Designing a nanobody against ribosomal protein bS6

The target was small ribosomal subunit protein bS6: MNNFYEKVVLLLPTLTEEEVQEAVKKISSLIVENGGEILKVDNWGKKKLAYKLNRQTMGYYVLFLFKAPALSIKKMEEFYKVYDPVFKFMVFKLTKHQIAALPPEIKGIPVEPSEIASQG

The starting nanobody, numbered sequentially along its chain, was: QVQLVESGGGMVQPGGSLRLSCAASGFTFSNYFMSWVRRAPGKGPEWVSTISAVVGVTSYADSVKGRFTISRDNAKNTLYLQMNSLKPEDTALYYCATVDPFFLRRPQHWGQGTQVTVSS

This is the structural model for those sequences.
């Protein structure tokens, strides 16, 4: 059974826009390749870090909401250790209460039956 | 200029409820994790709860789990803490704080706090 996760990834602030998009695509592909499904990607952009980290004062923040098998999380973490654009990441597992509180459109639950009934 | 203004504190009997609010201004509220931190008389700061920026993933200290509910309204730039089944040990000055997801234990900006007192 898949768990729900929220992942925050910190990319190098020196990446070009093209390099950022490639990194997001690679991280997304890794999630899918390991049996996951991406629910939302929220690109916060370049922001000042609260404190210096690995000699950086800035970072490019990207937030992923996804479902995945628990074992896939460790595999993805091992990849990030050697993937240069990512210099930090955090993964949070959602509890049942947190999942229940998510907006229905994120969970894929229909919000209006009449709109669904109009499909062919 | 970052501003965080807490309100909703007061005196209540054990078992009572309060709802704290925190009005935020001067920054992009939806790009920050937010926390409630409390400081009881004669003690250091104690983390209470954290909520993620957009999806609303929540976490709680064991001492408040099941009794307190953190929420946010990004359209109103407001953070909330619903406190139920209050106990005398919940007596503290409650602060609203911004938090970087990579430095969850080190809040970045703080409000002035709102006092909660639980006594018979």
């Amino acid at each position: 059974m898949n768990n729900f996760y929220e992942k925050v990834v910190l990319l190098l602030p020196t990446l070009t826009e093209e390099e950022v998009q490639e990194a997001v695509k690679k991280i997304s592909s890794l999630i899918v390749e390991n049996g996951g499904e991406i629910l939302k990607v929220d690109n916060w952009g370049k922001k000042k870090l609260a404190y210096k980290l690995n000699r950086q004062t800035m970072g490019y923040y990207v937030l992923f909401l996804f479902k995945a098998p628990a074992l896939s999380i460790k595999k993805m973490e091992e990849f990030y250790k050697v993937y240069d654009p990512v210099f930090k990441f955090m993964v949070f597992k959602l509890t049942k209460h947190q999942i229940a509180a998510l907006p229905p459109e994120i969970k894929g639950i229909p919000v209006e039956p009449s709109e669904i009934a109009s499909q062919g | 200029q970052v501003q965080l203004v807490e309100s909703g504190g007061g005196m209540v009997q054990p078992g009572g409820s309060l709802r704290l609010s925190c009005a935020a201004s001067g920054f992009t509220f939806s790009n920050y994790f937010m926390s409630w931190v409390r400081r009881a008389p004669g003690k250091g700061p104690e983390w209470v709860s954290t909520i993620s920026a957009v999806v609303g993933v929540t976490s709680y200290a064991d001492s408040v789990k099941g009794r307190f509910t953190i929420s946010r309204d990004n359209a109103k730039n407001t953070l909330y803490l619903q406190m139920n089944s209050l106990k005398p040990e919940d007596t503290a000055l409650y602060y609203c704080a911004t938090v970087d997801p990579f430095f969850l234990r080190r809040p970045q900006h703080w409000g002035q706090g709102t006092q909660v007192t639980v006594s018979s």

Every structure and binding outcome described here was computed rather than measured.

The first candidate was Ser52→Arg/Asp100→Gly. The binder's Ser52, in CDR2, hydrogen-bonded to target Glu6, and its Asp100, in CDR3, to target Tyr61 and the Ala50 backbone. The variant behaved as a severely compromised binder in the prediction, with no reliable placement. Either substitution may have removed a polar anchor.

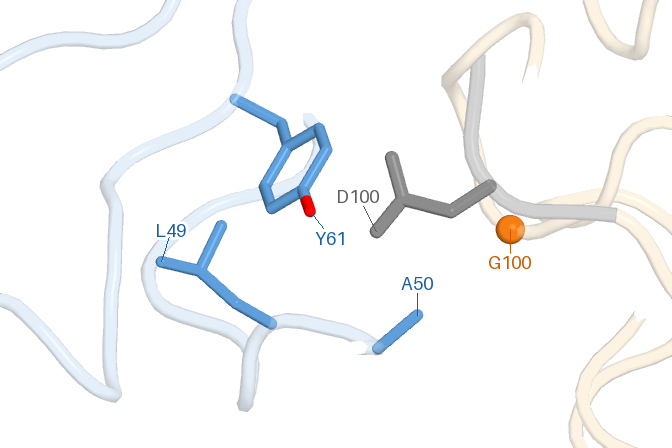
Asp100→Gly overlaid on the earlier pose, with the old side chain gray, the new residue orange, and target Leu49, Ala50 and Tyr61 blue. The close-ups each come from a single predicted structure, whose polar contacts are dashed; some don't hold up in repeat predictions, and the text doesn't count them.

Val57→Asn/Gln108→Arg changed a CDR2 valine lying against target Glu6, Leu94 and Gln98, and a CDR3 glutamine touching target Ala50. This form was predicted to perform far worse than the starting design. Its position was uncertain, though polar asparagine may have suited the leucine contact poorly.

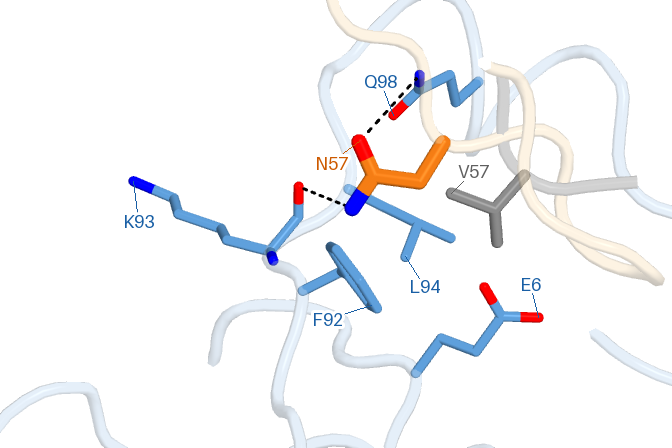
Val57→Asn beside target Glu6, Phe92, Leu94 and Gln98.

Phe102→Trp/Phe103→Leu altered neighboring CDR3 rings. Phe102 nestled among target Val8, Leu10, Tyr61, Lys88, Phe89 and Met90, while Phe103 met target Tyr51 and Leu53. The modelled binder appeared to bind far less tightly and found no convincing pose. Tryptophan may have crowded the pocket, or leucine covered too little surface.

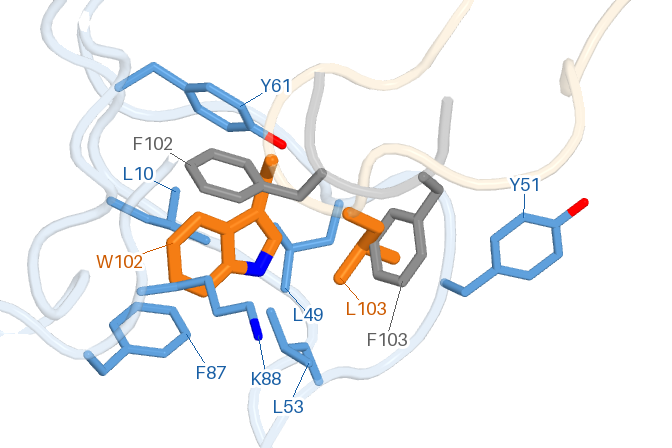
Phe102→Trp/Phe103→Leu overlaid on the earlier pose, near target Leu10, Tyr51, Leu53 and Tyr61.

Ser52→Asn/Phe102→Tyr replaced the serine bonded to target Glu6 and the ring in that same pocket. Predictions suggested much poorer binding, without a dependable structure. Burying a hydroxyl among mostly nonpolar groups could have been costly, as could lengthening the serine.

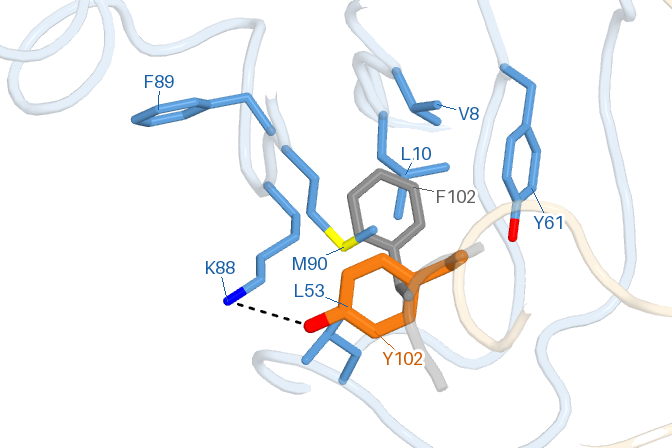
Phe102→Tyr among target Val8, Leu10, Tyr61 and Met90.

Next came Asn31→His/Val55→Ala. Asn31, in CDR1, touched target Trp44 and made a backbone hydrogen bond to Lys47, while Val55, in CDR2, touched target Leu65 and Leu102. Predicted binding improved, and this became the working design. His31 kept the old contacts, Ala55 lay against target Glu6 and Leu94, and the backbones of binder Val54 and Ala55 both bonded to Glu6. A smaller side chain may have let CDR2 settle, though neither substitution was tested alone.

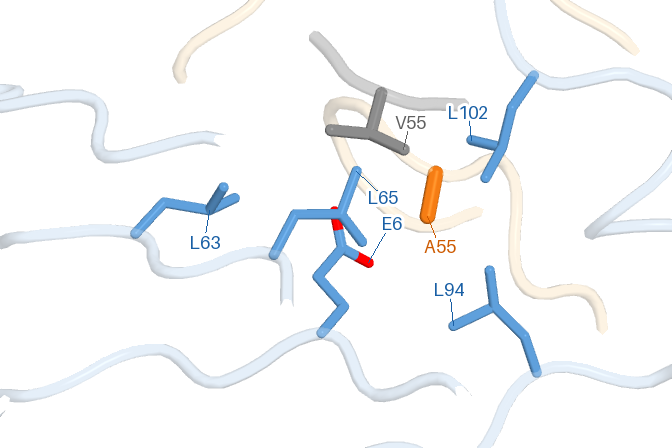
Val55→Ala with target Glu6, Leu65, Leu94 and Leu102.

Gly56→Leu/Phe103→Tyr changed a CDR2 glycine that grazed target Gln98 and the ring resting on target Ala50, Tyr51 and Leu53. Swapped into the working design, the pair impaired predicted binding. Leu56 gained no real contact, and Tyr103 lost target Leu53, perhaps because its hydroxyl disfavored that nonpolar neighbor.

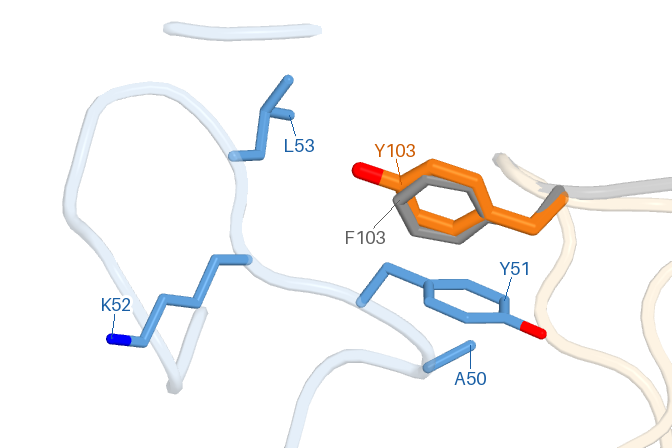
Phe103→Tyr beside target Ala50, Tyr51 and Leu53.

His31→Val/Val57→Phe replaced the histidine against target Trp44 and Lys47 and the valine against target Phe92, Leu94 and Gln98. The variant was modelled as a badly compromised binder with no trustworthy pose. Valine may have covered the tryptophan poorly, or phenylalanine been too bulky for its site.

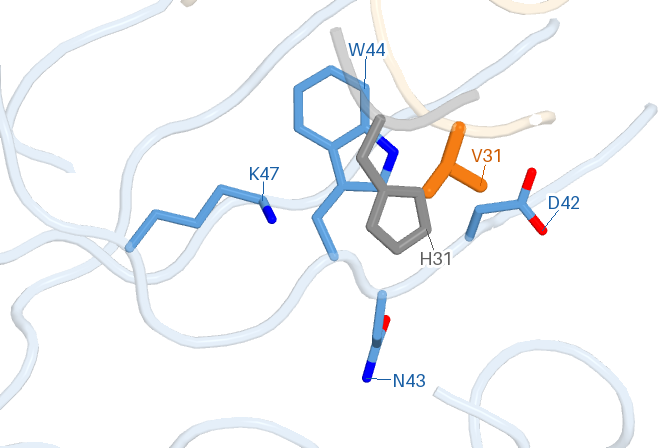
His31→Val near target Trp44 and Lys47.

Ser52→Tyr/Gln108→Val changed the residues contacting target Glu6 and Ala50, respectively. This form was expected to perform far worse than the working design. Val108 still touched Ala50, but Tyr52 lay against target Phe92, and binder positions 52 and 54 both lost their hydrogen bonds to Glu6. The large ring plausibly disrupted CDR2's hold on the glutamate.

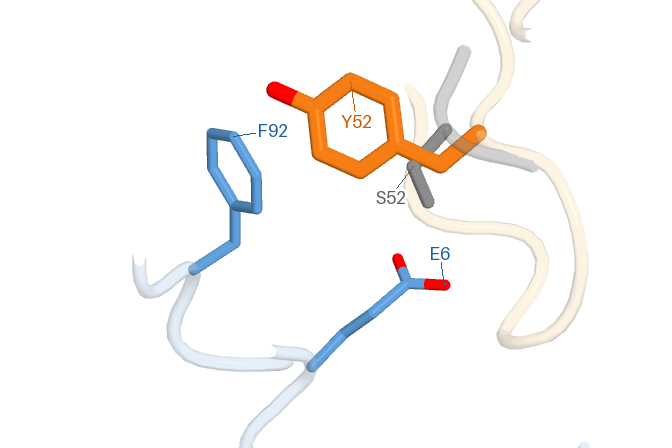
Ser52→Tyr with target Glu6 and Phe92.

His31→Ile/Val54→Tyr replaced the histidine on target Trp44 and a CDR2 valine that touched target Lys40 and Leu63 while bonding to Glu6 through its backbone. Computed binding deteriorated sharply. No clear pose emerged, so contacts could not explain the loss.

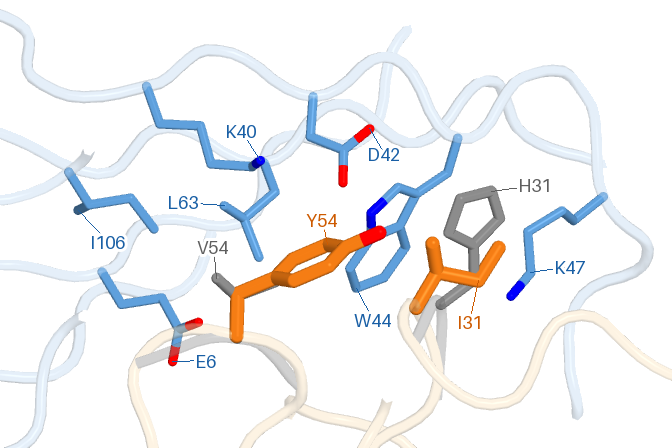
His31→Ile/Val54→Tyr overlaid on the earlier pose, near target Glu6, Lys40, Trp44 and Leu63.

Val54→His/Pro101→Val altered that same valine and a CDR3 proline touching target Val8. The change weakened predicted binding. His54 bonded to target Asp42 and Val101 added contacts with target Met90 and Phe92, but the backbone bonds from binder positions 54 and 55 to Glu6 vanished. The gains may not have repaid that loss, or the loss of proline's rigidity.

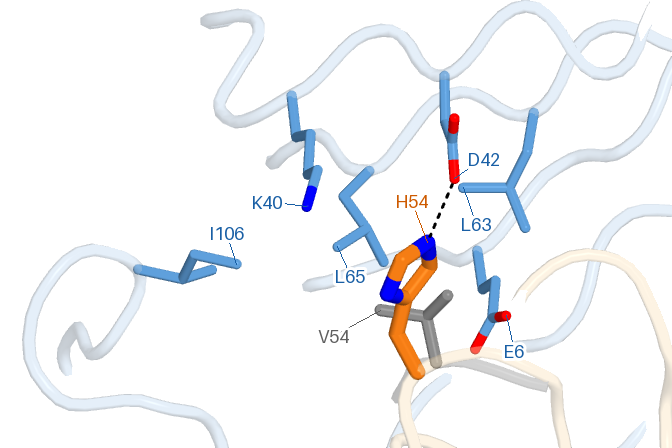
Val54→His among target Glu6, Asp42, Leu63 and Leu65.

Thr58→Ile/Arg106→His replaced a CDR2 threonine hydrogen-bonded to target Gln98 and a CDR3 arginine lying on target Tyr51. The variant behaved as an improved binder in the prediction and became the working design. Ile58 made no lasting contact and binder Ala55 lost its hold on target Glu6 and Leu94, but His106 both touched and hydrogen-bonded to Tyr51. The compact polar ring may have suited tyrosine better, although its contribution was not isolated.

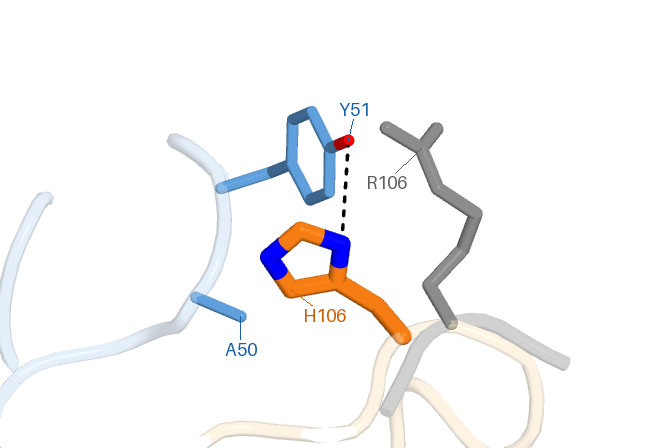
Arg106→His beside target Ala50 and Tyr51.

Phe33→Met/Gly56→Met changed a CDR1 ring contacting target Glu6, Val8 and Phe92, and the glycine skimming target Leu94 and Gln98. The modelled binder appeared to bind much less tightly. Met56 reached target Glu6, Phe92, Leu94 and Gln98, but Met33 had no stable contact and binder Val54 lost its bond to Glu6. Added packing apparently could not replace the ring and that bond.

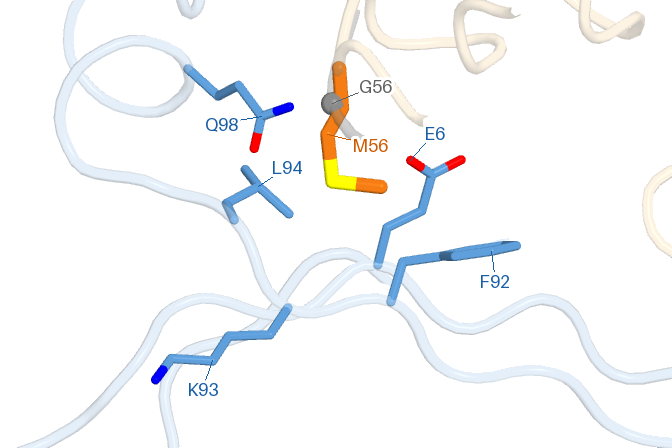
Gly56→Met among target Glu6, Phe92, Leu94 and Gln98.

Ile58→Asn/Asp100→Tyr replaced an isoleucine with no steady partner and the aspartate bonded to target Tyr61. Predictions suggested poorer binding. Asn58 only brushed target Gln98, while Tyr100 left Tyr61 for target Lys47, which lost its bond to binder His31. Those losses may have outweighed binder Ala55's renewed bond to Glu6.

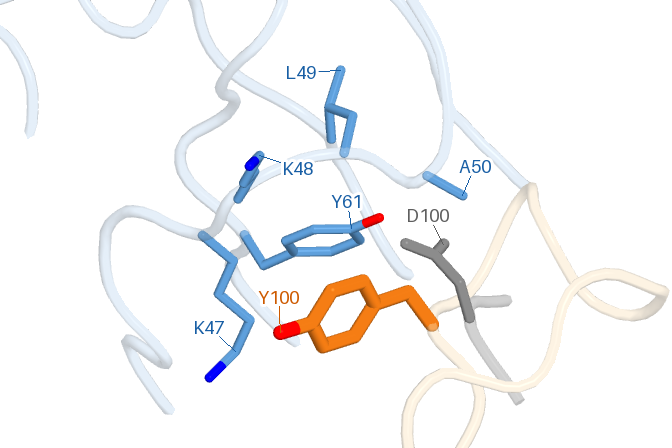
Asp100→Tyr near target Lys47, Ala50 and Tyr61.

His31→Tyr/Phe33→Met changed the CDR1 residues lying on target Trp44 and on target Glu6, Val8 and Phe92, respectively. Predicted binding deteriorated greatly, leaving no credible pose. Both Met33 variants had now fared badly, hinting that the ring mattered, though each carried another substitution.

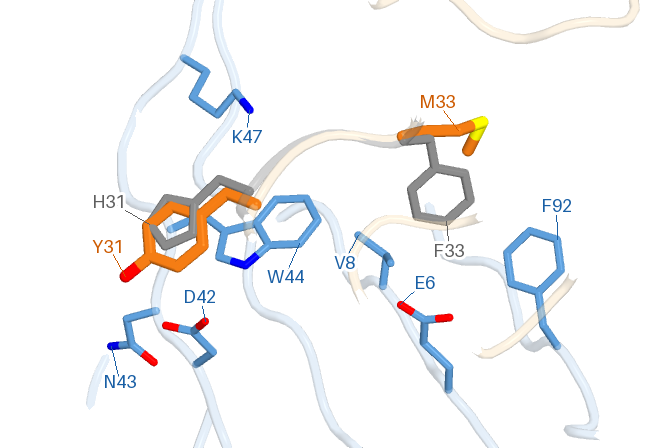
His31→Tyr/Phe33→Met overlaid on the earlier pose, near target Glu6, Val8, Trp44 and Phe92.

His31→Asn/Ala55→Val restored two starting residues, where His31 touched target Trp44 and Lys47 and Ala55 now only grazed target Gln98. The reversal impaired predicted binding. Asn31 kept its predecessor's contacts and even added a hydrogen bond to Trp44, while Val55 scarcely met the target, so the contacts did not explain the result.

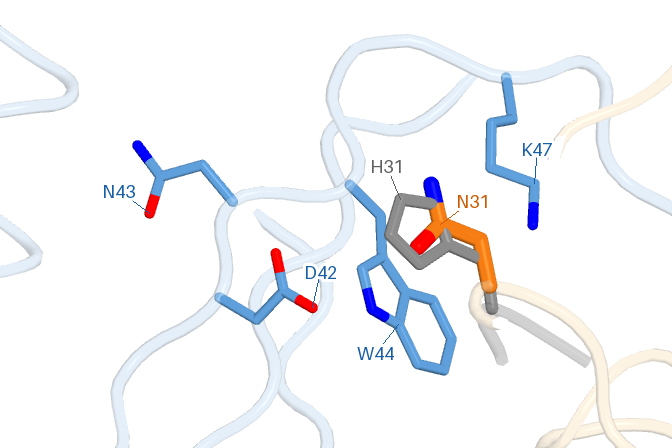
His31→Asn beside target Trp44 and Lys47.

Ala55→His/Phe102→Glu replaced the alanine near target Gln98 and the ring in the pocket around target Leu10 and Tyr61. This form was predicted to perform far worse than the working design and could not be placed reliably. Burying a negative charge in a largely hydrophobic pocket was a likely cost.

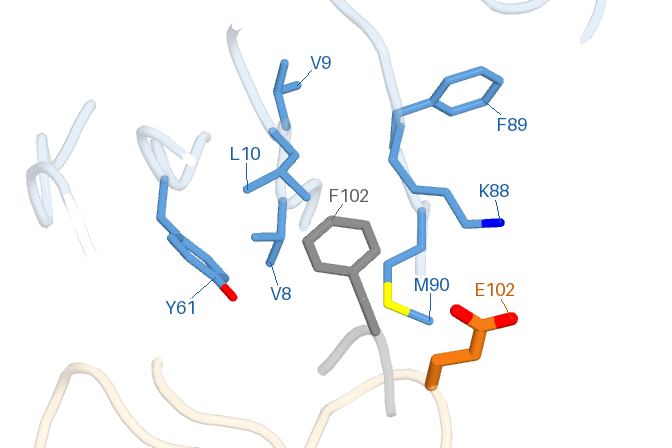
Phe102→Glu overlaid on the earlier pose, among target Val8, Leu10, Tyr61 and Met90.

Phe102→Leu/His106→Ile changed that pocket ring and the histidine bonded to target Tyr51. In the model, the binder appeared to bind far less tightly. Leu102 stayed in the pocket but lost target Val8, and Ile106 touched target Ala50 and Tyr51 without a hydrogen bond. Hydrophobicity alone seemed insufficient at one or both sites.

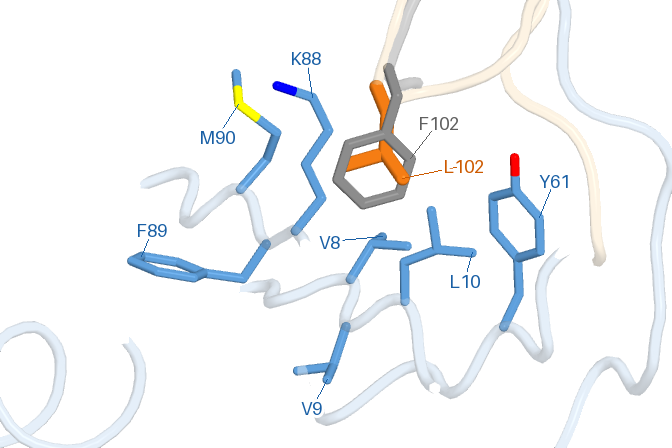
Phe102→Leu among target Val8, Leu10, Tyr61 and Met90.

The best design overall carried Asn31→His/Val55→Ala/Thr58→Ile/Arg106→His and was predicted to bind far better than the start, with moderate confidence in its interface. Its sequence was: QVQLVESGGGMVQPGGSLRLSCAASGFTFSHYFMSWVRRAPGKGPEWVSTISAVAGVISYADSVKGRFTISRDNAKNTLYLQMNSLKPEDTALYYCATVDPFFLRHPQHWGQGTQVTVSS

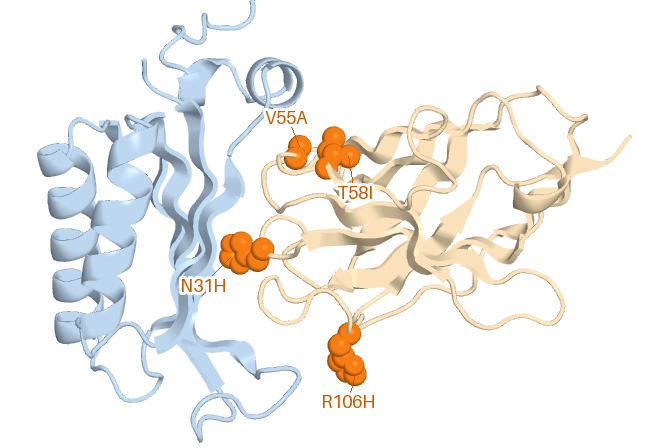
The whole final complex, with the target pale blue, the binder pale orange and the side chains that differ from the start as orange spheres.

The predictions favored a CDR3 with Phe102 in the hydrophobic pocket around target Val8, Leu10, Tyr61 and Met90, Pro101 beside it, and Phe103 against target Tyr51 and Leu53. Around these, they favored compact hydrogen-bonding side chains: Ser52 for target Glu6, Asp100 for target Tyr61 and His106 for target Tyr51, the last introduced together with Ile58. CDR1 did best with His31 on target Trp44 and Phe33 on target Val8 and Phe92, and CDR2 with small residues at positions 54 to 57 and its backbone bonded to target Glu6.

Because substitutions came in pairs, each single-position preference remained an inference. With that caveat, the predictions argued against adding bulk to CDR2, replacing the interface phenylalanines, or trading the hydrogen bonds to target Glu6, Tyr51 and Tyr61 for extra packing.